The target is the RGS domain of mouse Regulator of G-protein signaling 14, and the binder is an antibody Fv. The site is mostly helical, with a hydrophobic patch, several charged side chains and a few loop residues.

Target sequence: SFERLLQDPRGLAYFTEFLKKEFSAENVTFWKACERFQQIPASDTKQLAQEAHNIYHEFLSSQALSPVNIDRQAWLSEEVLAQPRPDMFRAQQLQIFNLMKFDSYARFVKSPLYQECL

Starting antibody: VH: QVQLQQSGPRLVRPSQTLSLTCAISGDSVSSSKSMWSWIRQSPSRGLEWLGRTLYNPSWIDDYAVSVKSRITVNPDTSRNQFTLQLNSVTPEDTALYYCARARQGDDGAYFYFDYWGQGTLVTVSS VL: QSALTQPASVSGSPGQSITISCTGTSSDIGGYDDVSWYQQHPDKAPKVLLYEVSKRPSGVSSRFSGSKSGNTASLTISGLQAEDQADYHCSSYDYRELFVFGGGTKLTVL

Numbering runs sequentially along each chain. Antibody residues are marked heavy-chain or light-chain, and unmarked residues belong to the target. Initially, CDR-H2 covers Leu99 and Phe102, CDR-H3 reaches Arg107 and Lys110, and the light chain meets Glu22, Phe23 and Arg107.

All structures and outcomes here are computed predictions, so real binding may differ. Each mutant is built on, and compared with, the best design so far, called the incumbent.

## Mutant 1

What does heavy-chain I60F + light-chain Y93F do?

Result: Predicted binding is reduced. Heavy-chain Phe60 keeps Leu99 and adds Phe102, but CDR-H3 loses its hold on Phe102. Light-chain Phe93 still lies against Arg107 yet lacks the hydroxyl that hydrogen-bonds to it, a plausible cost.

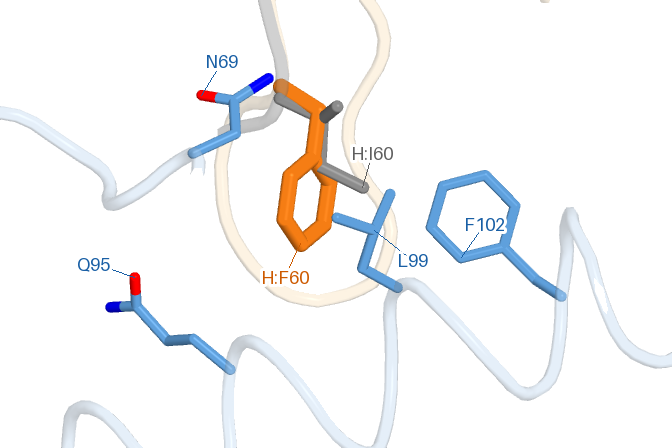
Heavy-chain I60F near Asn69, Gln95, Leu99 and Phe102, with the old side chain gray, the new one orange and target residues blue. The close-ups each come from a single predicted structure, whose polar contacts are dashed; some don't hold up in repeat predictions, and the text doesn't count them.

## Mutant 2

How does heavy-chain N56L + light-chain L98R fare?

Result: Predicted binding is essentially unchanged. Heavy-chain Leu56 extends that position's contact from Phe102 to Asn98 and Leu99, perhaps offset by packing lost elsewhere. Neither leucine nor arginine at light-chain 98 steadily engages the target.

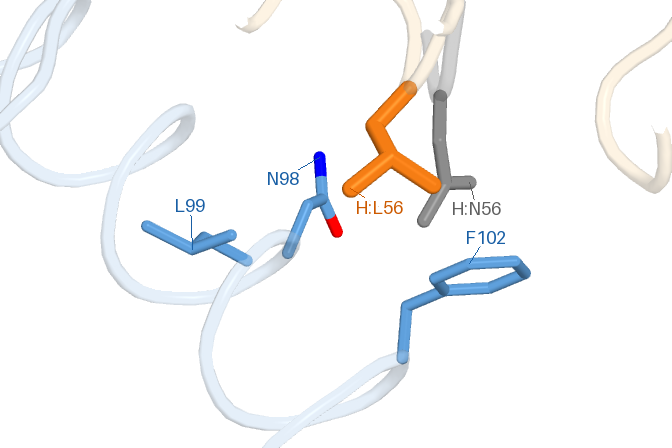
Heavy-chain N56L beside Asn98, Leu99 and Phe102.

## Mutant 3

What happens with heavy-chain N56L + I60F?

Result: The mutant draws level in the prediction. Both new side chains lie against Leu99, but heavy-chain Leu54 and Gln104 leave Phe102. The hydrophobic contacts may simply be redistributed.

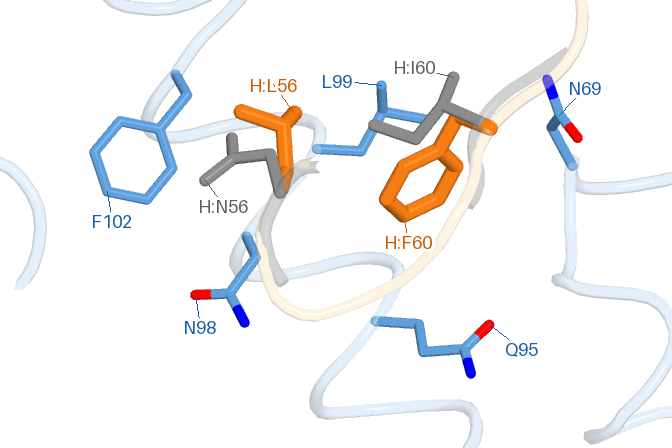
Heavy-chain N56L + I60F with Asn69, Gln95, Asn98, Leu99 and Phe102.

## Mutant 4

What about heavy-chain N56L + S58I?

Result: Predicted binding is greatly reduced, and no reliable pose remains to explain why. In the incumbent, heavy-chain Ser58 sits against polar Gln95. Since heavy-chain N56L is tolerated elsewhere, the bulkier, branched isoleucine is the likelier cause.

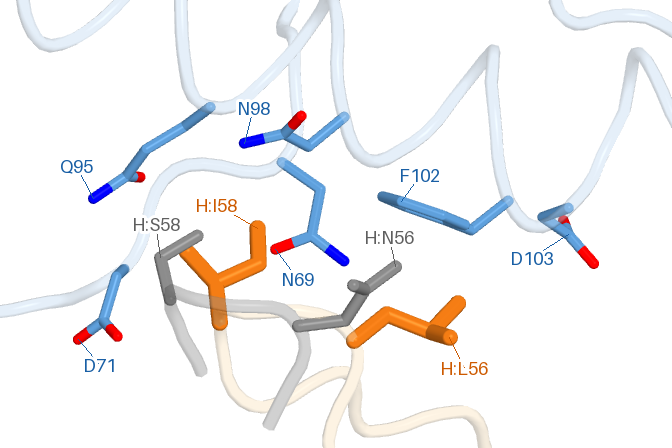
Heavy-chain N56L + S58I with target residues including Asp71, Gln95 and Phe102.

## Mutant 5

Where does heavy-chain I60F + light-chain Y95G land?

Result: It comes out far ahead in the prediction and replaces the starting design as incumbent. Glycine removes the light-chain Tyr95 ring from Glu22 and Phe23, while heavy-chain Phe60 maintains the Leu99 contact. Light-chain Arg96 now rests on Phe23, and heavy-chain Arg52 forms a salt bridge with Asp103. Removing the ring may let the antibody settle better, though neither change is tested alone.

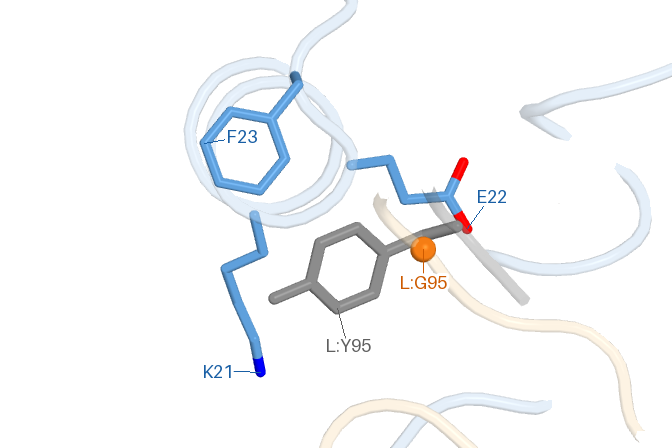
Light-chain Y95G beside Lys21, Glu22 and Phe23.

## Mutant 6

What follows from light-chain Y93F + G95A?

Result: The modelled interface deteriorates. Light-chain Ala95, like the glycine, only grazes the target. Light-chain Phe93 gains contact with Glu22 but gives up the Arg107 hydrogen bond, and heavy-chain Trp59 loses its backbone bond to Asp71. These polar losses may outweigh the new contacts.

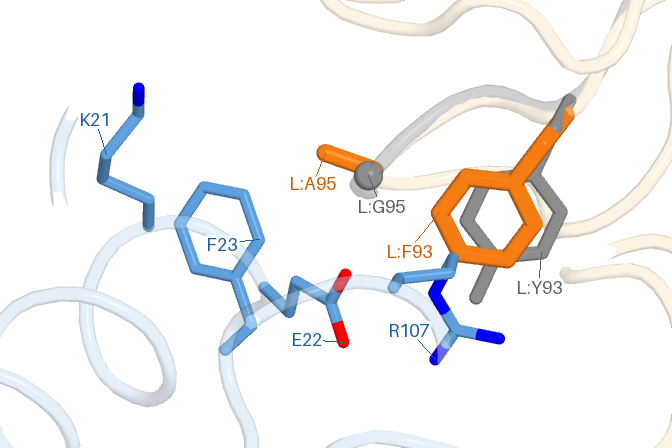
Light-chain Y93F + G95A with Lys21, Glu22, Phe23 and Arg107.

## Mutant 7

How does heavy-chain D107A + Y110E compare?

Result: It falls far behind in the prediction, with no trustworthy pose. In the incumbent, heavy-chain Asp107 pairs with the positive charge of Lys110, and heavy-chain Tyr110 lies against Arg107 and Lys110. Glutamate offers a negative charge but probably cannot replace both the salt bridge and the ring.

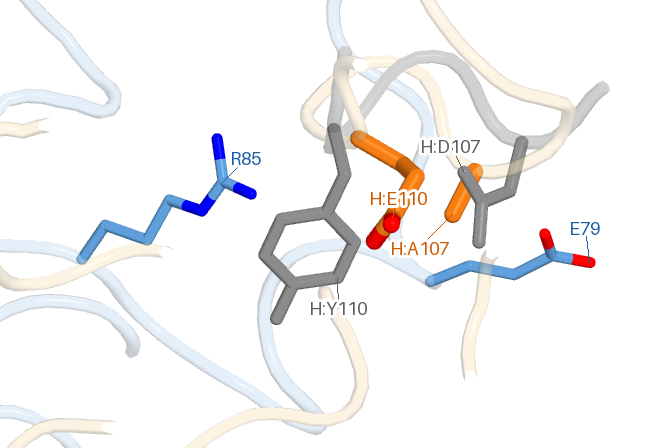
Heavy-chain D107A + Y110E near Glu79 and Arg85, with the old binder laid onto the new pose.

## Mutant 8

What is the effect of light-chain G95A + L98R?

Result: Predicted binding stays about the same. Light-chain Ala95 meets Glu22, while light-chain Arg98 finds no stable partner. Heavy-chain Phe60 adds Gln95 and Phe102, but the Asp103 salt bridge disappears, so gains and losses may cancel.

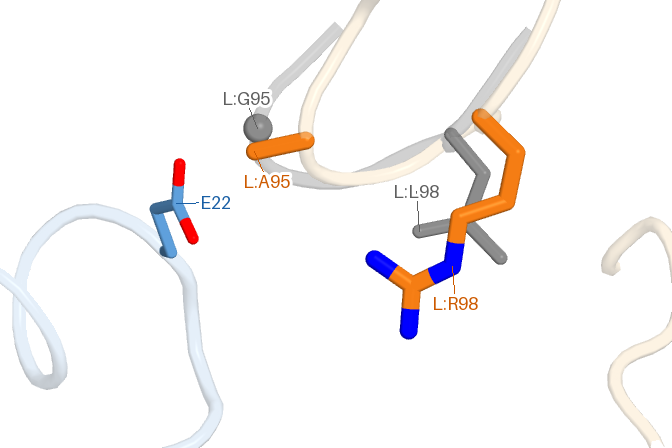
Light-chain G95A + L98R near Glu22.

## Mutant 9

What does heavy-chain S32T + light-chain L98R do?

Result: Predicted binding is improved, and both changes enter the incumbent. Heavy-chain position 32 loses its faint touch on Phe102. Light-chain Arg98 donates a hydrogen bond to the Glu22 backbone, which a leucine side chain cannot do. That bond may explain the gain, but it is absent with the same arginine in mutants 2 and 8, so context appears to matter and the threonine may contribute.

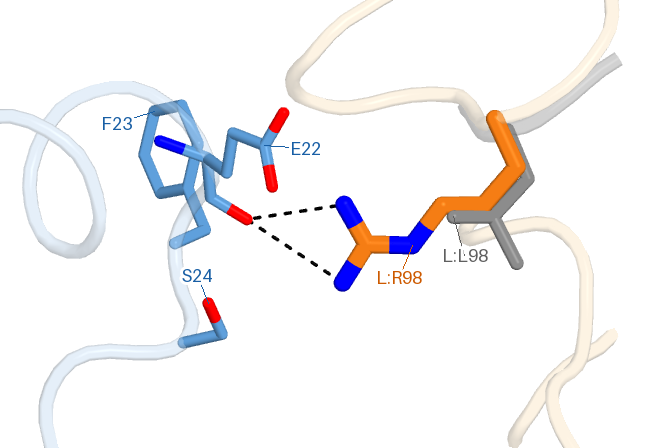
Light-chain L98R beside Glu22, Phe23 and Ser24.

## Mutant 10

How does heavy-chain L54F + light-chain G95A fare?

Result: The prediction is about level with the incumbent. Heavy-chain Phe54 reaches Leu99 as well as Phe102, and light-chain Ala95 rests on Glu22, while heavy-chain Trp59 loses its packing against Asp71. The added bulk brings no evident advantage.

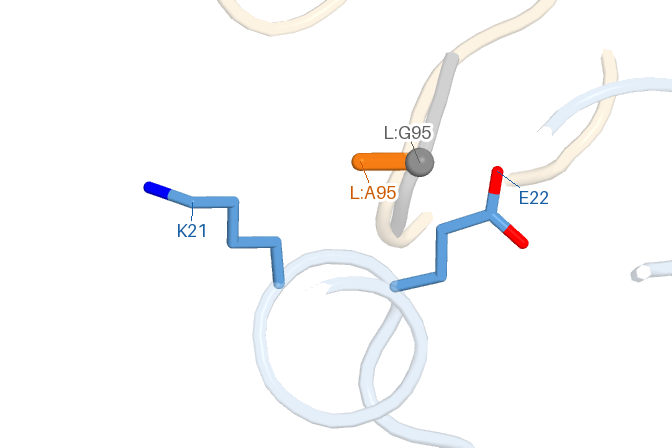
Light-chain G95A near Lys21 and Glu22.

## Mutant 11

What about heavy-chain L54F + light-chain Y93F?

Result: Predicted binding is roughly unchanged. Heavy-chain Phe54 stays on Phe102, joined by heavy-chain Met35. Light-chain Phe93 again lacks the Arg107 hydrogen bond, so that loss can be tolerated, possibly because new packing compensates.

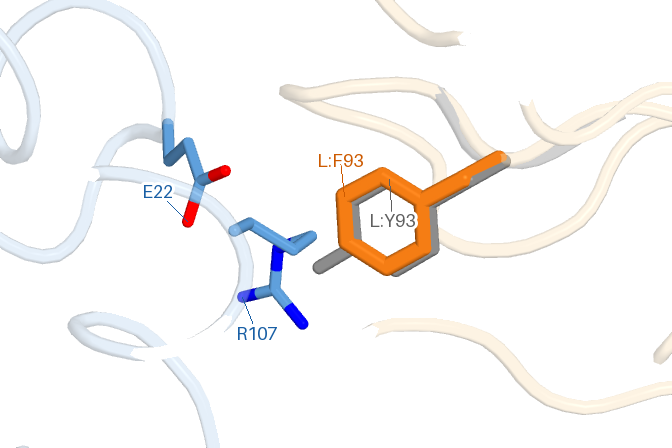
Light-chain Y93F with Glu22 and Arg107.

## Mutant 12

What happens with heavy-chain F60Y + A109G?

Result: The mutant comes out neither ahead nor behind in the prediction. Heavy-chain Tyr60 adds a hydrogen bond to the Gln95 backbone and contact with Phe102. Heavy-chain Gly109 lacks the methyl group that nestles against Ala106 and Lys110, which may offset those gains.

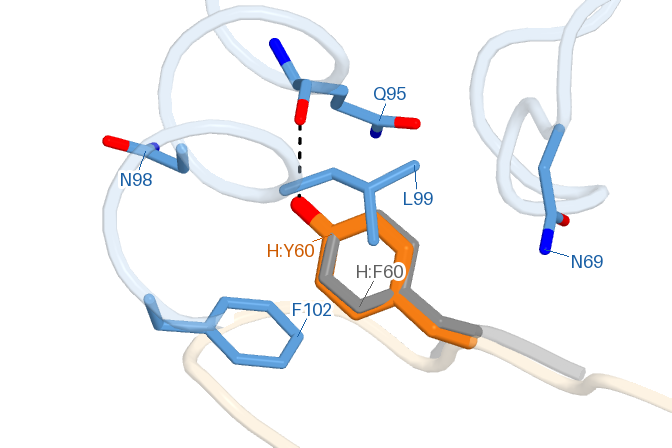
Heavy-chain F60Y among Asn69, Gln95, Asn98, Leu99 and Phe102.

## Mutant 13

Where does heavy-chain Q104H + light-chain R96K land?

Result: Predicted binding is reduced. Heavy-chain His104 meets Phe102 more fully than glutamine does, and light-chain Lys96 retains Phe23, so the local contacts do not explain the decline. It may reflect CDR-H3 losing some packing against Ala106 and Lys110.

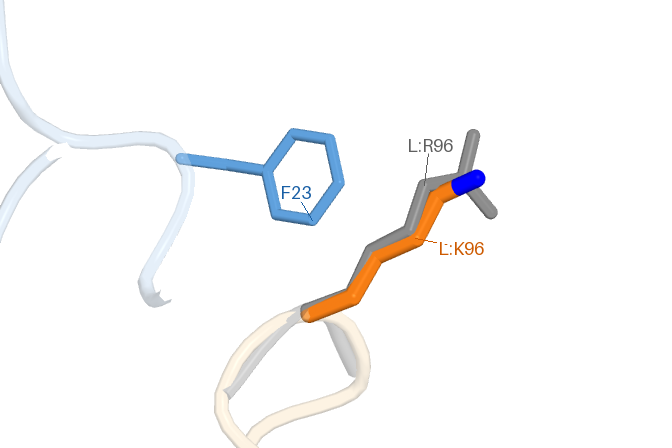
Light-chain R96K beside Phe23.

## Mutant 14

How does heavy-chain N56L + light-chain G95A compare?

Result: The modelled interface improves slightly, making this the incumbent. Heavy-chain Leu56 adds Leu99 to that position's Phe102 contact, although heavy-chain Leu54 leaves Phe102. Light-chain Ala95 only brushes the target. Leucine plausibly suits the hydrophobic patch better than asparagine, but its earlier pairings show no gain.

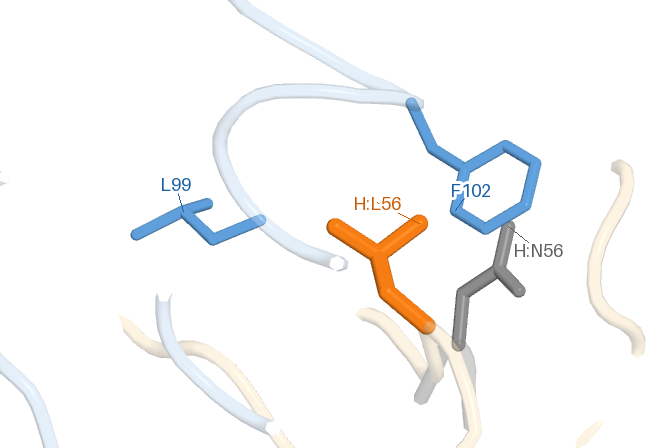
Heavy-chain N56L with Leu99 and Phe102.

## Mutant 15

What follows from heavy-chain D61N + light-chain Y32L?

Result: It comes out behind in the prediction. Heavy-chain Asn61 preserves the backbone hydrogen bond to Asn69. Light-chain Leu32 touches Lys110, giving up the tyrosine's hydrogen bond to Glu22 and its packing against Arg107. Light-chain Arg98 also loses its Glu22 bond, so the light-chain change is the likelier cause.

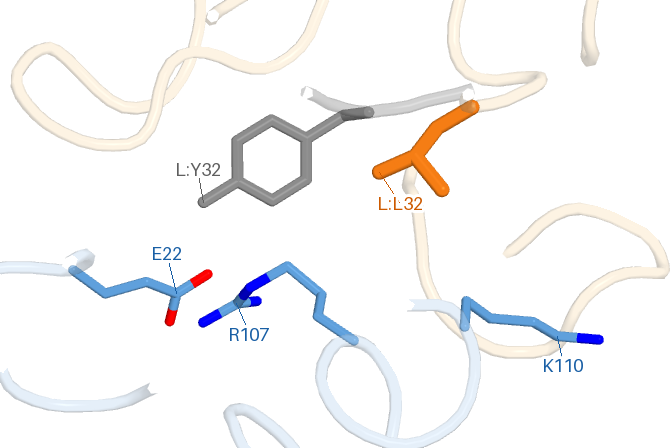
Light-chain Y32L with Glu22, Arg107 and Lys110.

## The overall best design

Mutant 14 ranks highest, far ahead of the start in predicted binding. Relative to the start, it carries heavy-chain S32T + N56L + I60F and light-chain Y95A + L98R.

Final antibody: VH: QVQLQQSGPRLVRPSQTLSLTCAISGDSVSSTKSMWSWIRQSPSRGLEWLGRTLYLPSWFDDYAVSVKSRITVNPDTSRNQFTLQLNSVTPEDTALYYCARARQGDDGAYFYFDYWGQGTLVTVSS VL: QSALTQPASVSGSPGQSITISCTGTSSDIGGYDDVSWYQQHPDKAPKVLLYEVSKRPSGVSSRFSGSKSGNTASLTISGLQAEDQADYHCSSYDARERFVFGGGTKLTVL

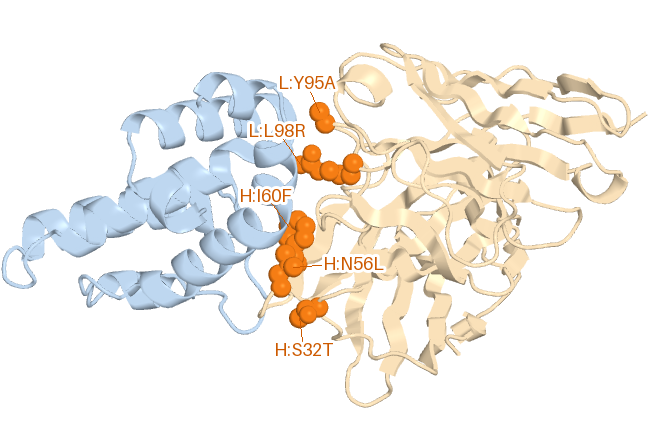
The whole final complex, with the target pale blue, the binder pale orange and side chains that differ from the start as orange spheres.

## What this target wants

The predictions favor hydrophobic cover over Leu99 and Phe102, here from heavy-chain Leu56 and Phe60, although extra bulk does not reliably help. Around that patch, the favored designs pair heavy-chain Arg52 with Asp103 and heavy-chain Asp107 with Lys110. Heavy-chain Ala109 and Tyr110 add packing along the Lys110 helix, while heavy-chain Trp59 and Asp61 make backbone hydrogen bonds to Asp71 and Asn69.

On the light chain, the predictions favor tyrosines at 32 and 93, whose rings and hydroxyls suit the target's Glu22 and Arg107. They also favor glycine or alanine at light-chain 95, with arginines at light-chain 96 and 98 to reach Phe23 and the Glu22 backbone.

The combinations most clearly disfavored put isoleucine at heavy-chain 58 or replace heavy-chain Asp107 and Tyr110 together. Losing either of those light-chain tyrosines also looks risky, as does heavy-chain Q104H + light-chain R96K. Because every mutant carries two changes, preferences at single positions remain inferences.